A phenylalanine in a loop between a helix and a strand is the landmark of this site on the target, a YCII-related domain-containing protein from Flavobacteriaceae. The binder is a nanobody. All structures here, and all verdicts on whether binding improves, worsens or holds, are computed rather than measured.

Target sequence: MKEFMFLFRGDNEVWDSKSPEEQQKHMQEWQKWIGEMAQQEKFVGGERLYSHGNTIHPGGTKVTDRPLTEGKELVGGYLVIKANNLGEATEMAKDCPALQWDSYVEVREVWPES

Starting nanobody: EVQLVESGGGVVQPGGSLRLSCAASGSNSEVIYDYWYRQAAGIERELIATIDNLDNTDYVDSVKGRFTISRDNSENTMYLQMNSLRAEDTGLYYCAALRISGHKWRVYWGQGTLVTVSS

Here is the predicted structure of the unmutated complex.
Amino acid sequence: MKEFMFLFRGDNEVWDSKSPEEQQKHMQEWQKWIGEMAQQEKFVGGERLYSHGNTIHPGGTKVTDRPLTEGKELVGGYLVIKANNLGEATEMAKDCPALQWDSYVEVREVWPES
Amino acid sequence: EVQLVESGGGVVQPGGSLRLSCAASGSNSEVIYDYWYRQAAGIERELIATIDNLDNTDYVDSVKGRFTISRDNSENTMYLQMNSLRAEDTGLYYCAALRISGHKWRVYWGQGTLVTVSS
């Protein structure tokens, strides 16, 4: 199988507007989604990113103290999963709970190890 | 990081019982799911049982009523109780764990323990 990266994009406005009970339910939906991919042996791993960072510009001498993208385009985390092709990876991504909360899932193929 | 070590495999007669253990060690992590898989020779590895962080369990039909997955959080260990064993239960048994640590999601695998059911 090939590897695909899911890039989760968006700001936290919808998340921050929810009650603790709604946030907990949303976290349980994430756990179920990831758990189902993992039980099919299609889950590799993932991480959440802080919203802060630096950008080093071409040439390497200019540094700005923020990510290159902001707002709804900001990458807030990623997962790596296994699928046979981009179509399958895309179908897997459609079940992502974040899509219910004004967020985006960008699906990109990872270069093979060799 | 988490390490998983299976134990409890061996040779048993048909109709017998074994209890497999999967001990987790390493850094603190939040339990999300635990899994048991098995692999017979020449066959792809198959999921046989799951337990989530609320102790909800699920089983494939071929083991329902005979196998029980459980977890002891105080010992950081999960178990597979296997009763009424049959020849077709012979194989390499793996535990796997979905964990979260510091917002990192990872799946960890044990190296497997061999179960042989033969007369």

Numbering runs sequentially along each chain, without an antibody scheme. The phenylalanine is target Phe43, which forms a hydrophobic patch with Ile34 of the helix. The nanobody's CDR3 covers this patch and runs alongside the target strand from Gly46 to Arg48. CDR1 and CDR2 meet the helix, while framework residues reach target Gln39 and Glu41. The starting nanobody is the first running best.

## Design 1: Lys104→Arg

Lys104→Arg in CDR3 comes out about level with the start in the prediction. The lysine rests against target Glu47, and arginine keeps that contact while adding a salt bridge. A surface ion pair may gain little over leaving both charges in water. The substitution is not kept.

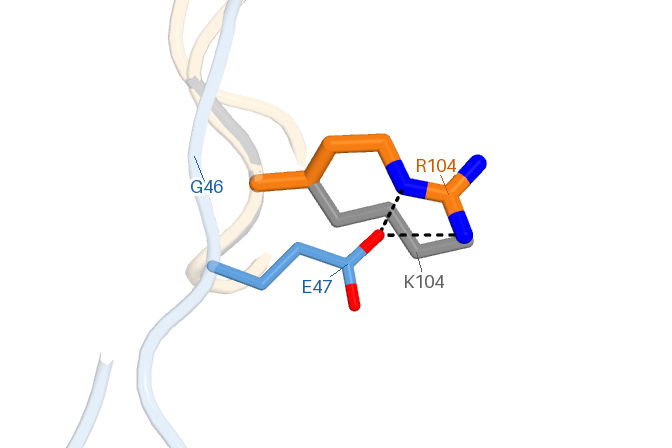
Lys104→Arg, with the old side chain in gray, the new one in orange, and target Gly46 and Glu47 in blue. Here and below, any dashes link polar atoms that lie close in one sampled model; only those that persist from model to model count as bonds in the text.

## Design 2: Leu98→Asn

With Leu98→Asn in CDR3, the design falls far behind in the prediction. Leucine sits against target Ile34 and Phe43, whereas the variant cannot be placed reliably on the target. Asparagine is similar in size but polar, and this patch probably offers its amide nothing to replace hydrogen bonds with water.

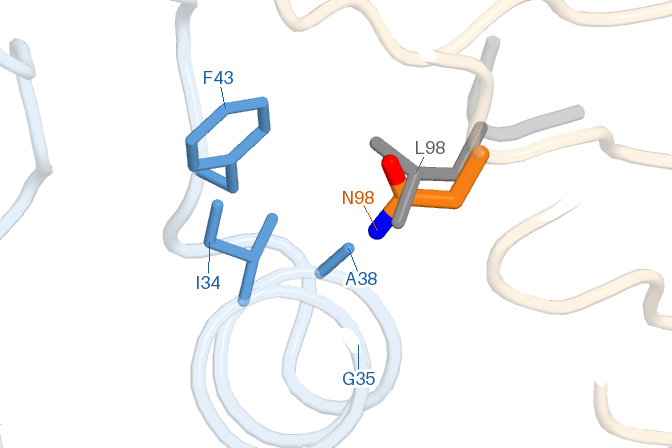
Leu98→Asn beside target Ile34, Gly35, Ala38 and Phe43.

## Design 3: Leu98→Lys

The prediction puts Leu98→Lys far behind the running best. No trustworthy complex emerges to show what replaces leucine's contacts. Lysine has a hydrocarbon stem, but it ends in a charge that would likely be costly to bury against target Ile34 and Phe43.

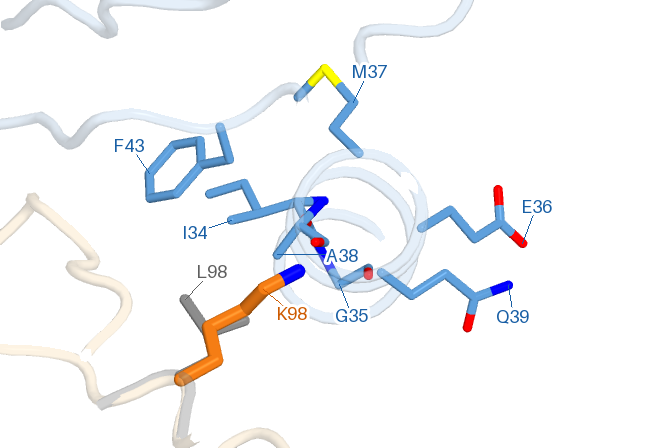
Leu98→Lys laid onto the earlier design's pose, with target Ile34 through Gln39 and Phe43.

## Design 4: Leu98→Val

Leu98→Val trails by a wide margin in the prediction, and its placement is uncertain. Valine is hydrophobic, so that property alone is not enough here. Being shorter and branched nearer the backbone, it may fail to span target Ile34 and Phe43 as leucine does.

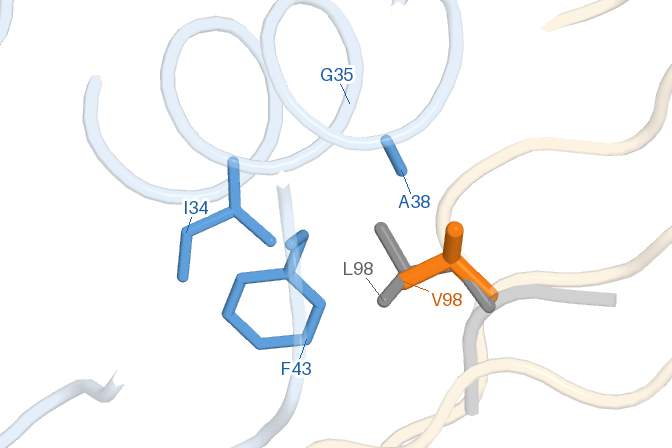
Leu98→Val near target Ile34, Ala38 and Phe43.

## Design 5: Val107→Trp

Val107→Trp in CDR3 comes out far behind in the prediction. Valine touches target Phe43, and tryptophan reaches Gly35 and Ala38 as well, but the nanobody shifts. Binder Ile32 leaves target Gln31, binder Tyr33 moves from target Gly35 to Gln31, and binder Tyr35 loses its hydrogen bond to the Gly35 backbone. Binder Trp109 gains a contact with target Gln39. The large ring seems to find room only by disturbing the fit of CDR1 on the helix.

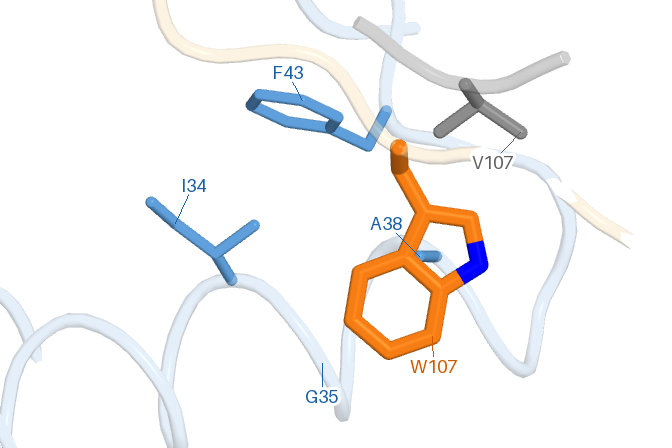
Val107→Trp with target Ile34, Gly35, Ala38 and Phe43.

## Design 6: positions 35, 53, 98 and 103

Tyr35→His + Asn53→Gln + Leu98→Val + His103→Ala lands far behind in the prediction. The original Tyr35, Asn53 and His103 hydrogen-bond to target Gly35, Gln31 and Arg48 respectively, and the variant's model is too uncertain to show whether those bonds survive. Leu98→Val was very costly alone and could explain the result, so the other substitutions cannot be judged.

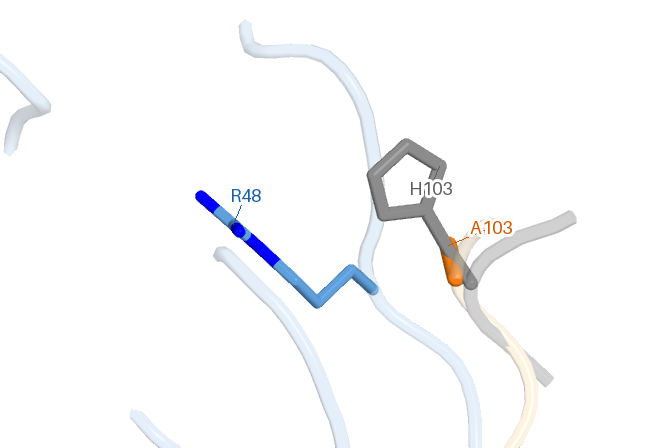
His103→Ala next to target Arg48.

## Design 7: positions 32, 98, 106 and 107

In the prediction, Ile32→Thr + Leu98→Tyr + Arg106→Lys + Val107→Tyr finishes far behind, without a dependable binding geometry. Two aliphatic side chains on target Phe43 become bulky rings, which could crowd the patch. The residues touching target Gln31 and pairing with Glu47 change too, so the blame cannot be assigned.

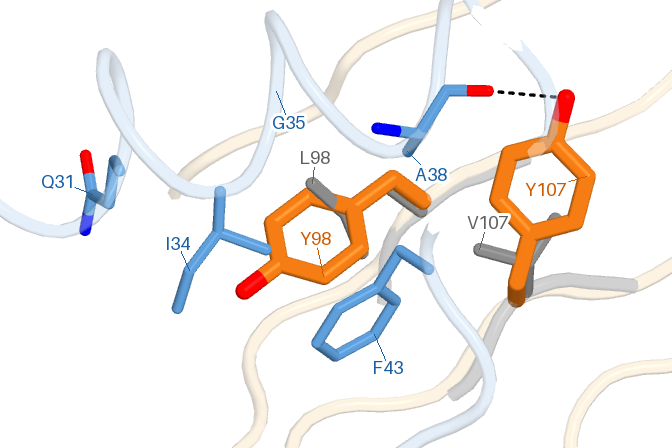
Leu98→Tyr + Val107→Tyr among target Gln31, Ile34, Ala38 and Phe43.

## Design 8: His103→Gly

His103→Gly in CDR3 comes out ahead in the prediction. Histidine leans on target Arg48 and shares a main-chain hydrogen bond with it. Glycine gives up the packing but keeps the bond. Its greater backbone freedom may let the loop lie more comfortably along the strand, though the contacts alone do not explain the gain. This becomes the running best, and Gly103 is carried forward.

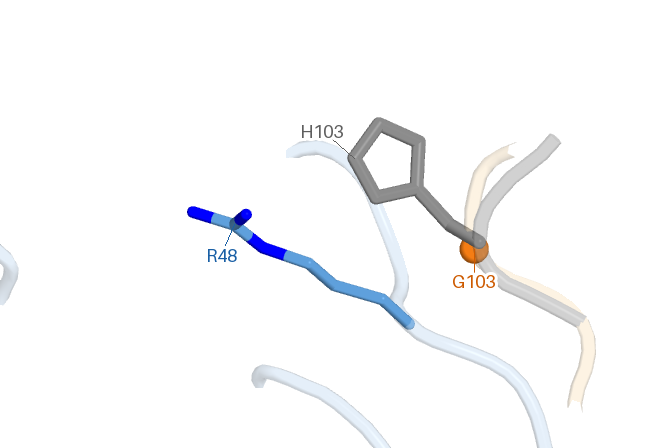
His103→Gly beside target Arg48.

## Design 9: positions 35, 53, 54 and 103

Tyr35→Glu + Asn53→Asp + Leu54→Arg + Gly103→Pro drops far behind the running best in the prediction, and no reliable complex is found. Proline restricts the backbone and has no amide hydrogen, which might disrupt the pairing with target Arg48. The other substitutions put charges along the target helix, where Tyr35 and Asn53 made hydrogen bonds and Leu54 only grazed target Gln28. Any of them could contribute.

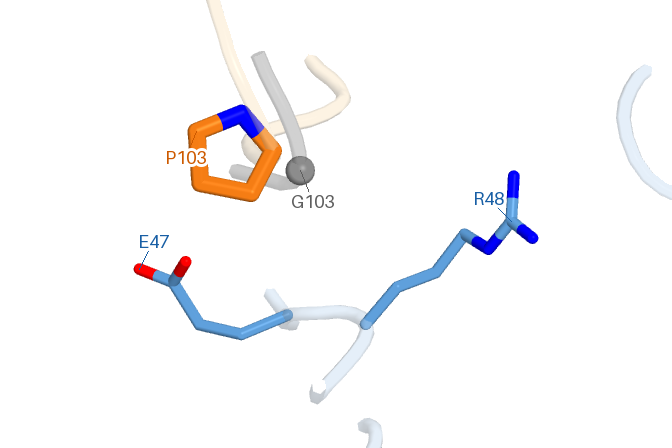
Gly103→Pro with target Glu47 and Arg48.

## Design 10: positions 29, 32, 101 and 104

Ser29→Leu + Ile32→Val + Ser101→Lys + Lys104→Arg moves ahead in the prediction. Val32 preserves isoleucine's contact with target Gln31, and Arg104 adds a salt bridge to target Glu47. Binder positions 29 and 101 have no consistent contact with the target before or after.

It is tempting to credit the salt bridge, but Lys104→Arg alone made no clear difference in the starting nanobody. The gain belongs to the set, and all four substitutions pass into the new running best.

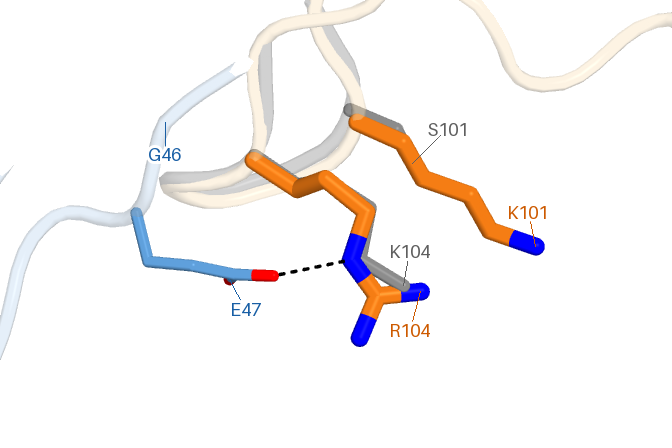
Lys104→Arg + Ser101→Lys, drawn with target Gly46 and Glu47.

## Design 11: Arg99→Tyr

Arg99→Tyr in CDR3 comes out behind in the prediction. Neither side chain holds a contact with the target, yet binder Tyr37 loses its hydrogen bond to the backbone of target Ala38. That suggests an indirect effect, perhaps through the shape of CDR3. Arg99 stays.

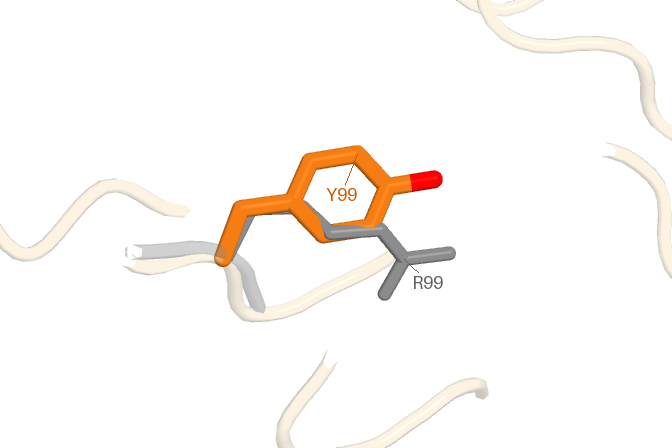
Arg99→Tyr, with no target residue near enough to draw.

## Design 12: positions 33, 103, 105 and 107

The prediction leaves Tyr33→Leu + Gly103→Arg + Trp105→Pro + Val107→Ala far behind, with no settled arrangement on the target. In the running best, Trp105 lies against target Gln31, Ile34 and Phe43 and forms a main-chain hydrogen bond with Gly46. Proline would plausibly compromise both roles. Alanine also offers Phe43 less surface than valine, and the Tyr33 ring on target Lys32 and Gly35 is gone, so no single cause is isolated.

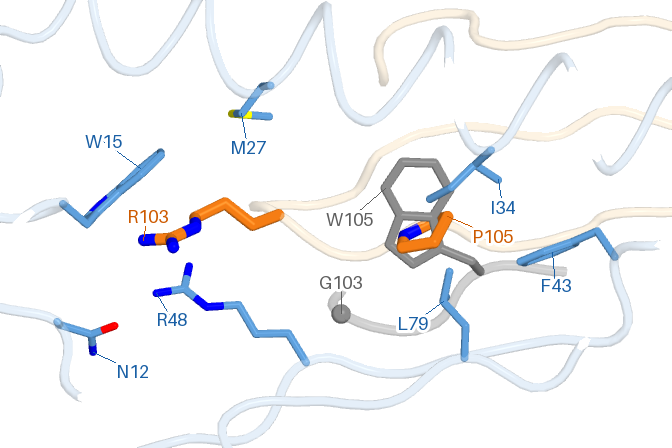
Trp105→Pro + Gly103→Arg amid target residues including Met27, Ile34, Phe43 and Arg48.

## Design 13: positions 33, 53, 54 and 105

Tyr33→Gln + Asn53→His + Leu54→Trp + Trp105→Leu ends up a long way behind in the prediction. Its new contacts cannot be read with confidence. Leucine can make the same backbone bonds as tryptophan but would cover less of target Ile34 and Phe43. The changes facing the helix, including replacement of the asparagine that bonds to target Gln31, may matter as well.

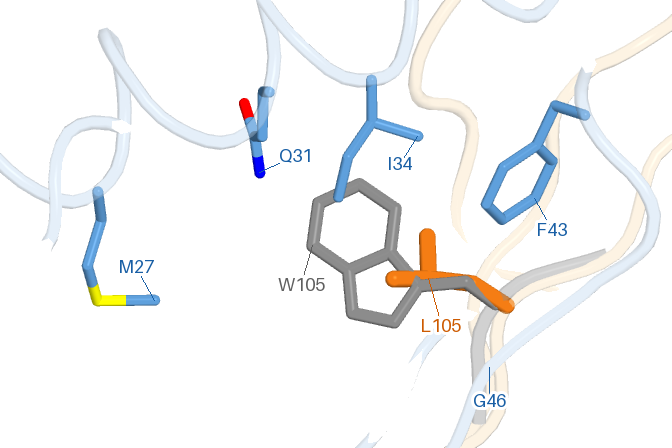
Trp105→Leu with target Met27, Gln31, Ile34, Phe43 and Gly46.

## Design 14: positions 31, 33, 103 and 104

Val31→Asn + Tyr33→Trp + Gly103→His + Arg104→Lys falls behind in the prediction. Binder position 31 still has no regular target partner, while Trp33 keeps target Gly35 and trades Lys32 for Glu36. His103 only brushes the target strand, without the backbone bond to Arg48, and Lys104 touches Glu47 without the salt bridge.

Elsewhere, binder Glu30 and Asn53 gain contacts with target Gln31, and binder Thr50 with target Gln39. One reading is that these additions on the helix do not repay a looser fit along the strand.

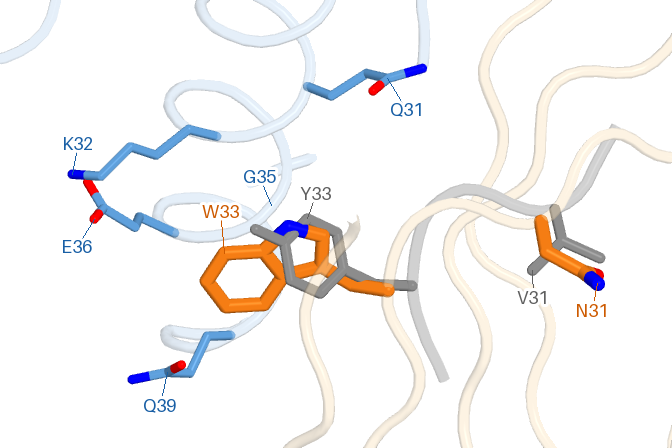
Tyr33→Trp + Val31→Asn, drawn with target Gln31, Lys32, Gly35, Glu36 and Gln39.

## Design 15: Leu98→Ile

Leu98→Ile comes out far behind in the prediction. Isoleucine keeps the contact with target Ile34 but meets Ala38 instead of Phe43. The two side chains are isomers, so this points to shape: branching farther from the backbone appears to let leucine reach the aromatic ring. The valine result fits the same explanation.

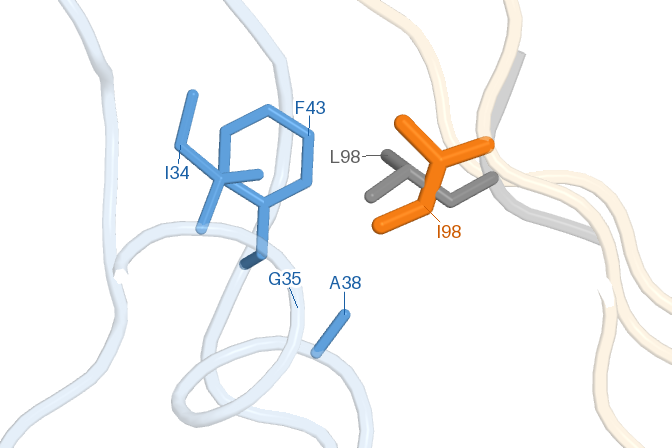
Leu98→Ile beside target Ile34, Gly35, Ala38 and Phe43.

## Design 16: Val107→Glu

With Val107→Glu, the design sits far behind in the prediction. Valine rests on target Phe43, whereas glutamate only skims it and Ala38. A carboxylate is a poor partner for a nonpolar surface. Taken with the tryptophan result, this suggests that the position suits a compact hydrophobic side chain.

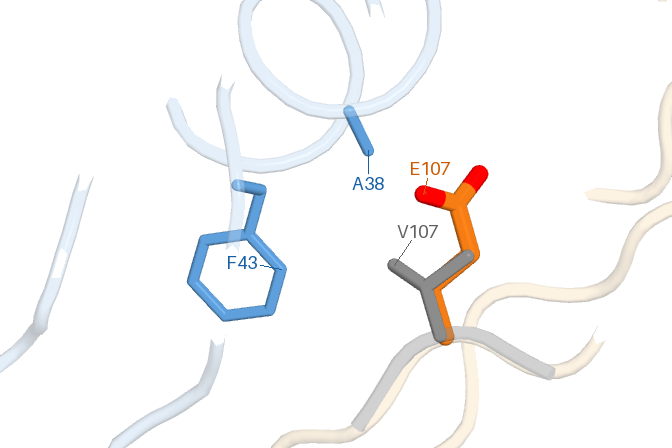
Val107→Glu near target Ala38 and Phe43.

## What this target wants

The overall best is design 10, which carries Ser29→Leu + Ile32→Val + Ser101→Lys + His103→Gly + Lys104→Arg. It comes out far ahead of the start in the prediction, with a confidently modelled interface.

Final nanobody: EVQLVESGGGVVQPGGSLRLSCAASGSNLEVVYDYWYRQAAGIERELIATIDNLDNTDYVDSVKGRFTISRDNSENTMYLQMNSLRAEDTGLYYCAALRIKGGRWRVYWGQGTLVTVSS

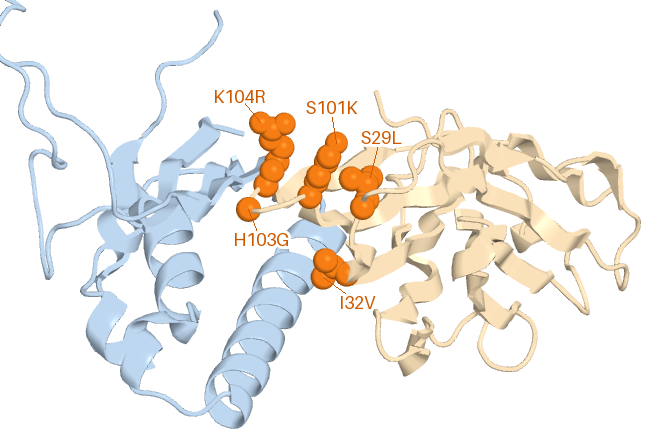
The whole final complex, with the target in pale blue, the binder in pale orange, and side chains that differ from the start as orange spheres.

Above all, the predictions favor a close hydrophobic fit over target Ile34 and Phe43, supplied by binder Leu98, Trp105 and Val107. Single substitutions support leucine at 98 and the compact valine at 107. The case for a large aromatic at 105 rests on its contacts and on designs with several changes.

Along the target strand, the favored design pairs the backbones of Gly103 and Trp105 with target Arg48 and Gly46, and glycine at 103 is the only substitution that helps on its own. Binder Arg104 and Arg106 offer positive charge to target Glu47, although lysine does about as well at 104 when compared directly.

Around this core, binder Val32 and Tyr33 rest on the helix, and Tyr35, Tyr37 and Asn53 hydrogen-bond to it. The framework adds Leu47 against target Gln39, and Arg45 and Trp109 at target Glu41. These roles are modelled but not tested one at a time.

The predictions argue against polar, charged or beta-branched residues at binder position 98, and against bulk or negative charge at 107. They also suggest caution with proline in the strand-pairing segment, and with replacing Arg99 merely because it has no lasting contact with the target.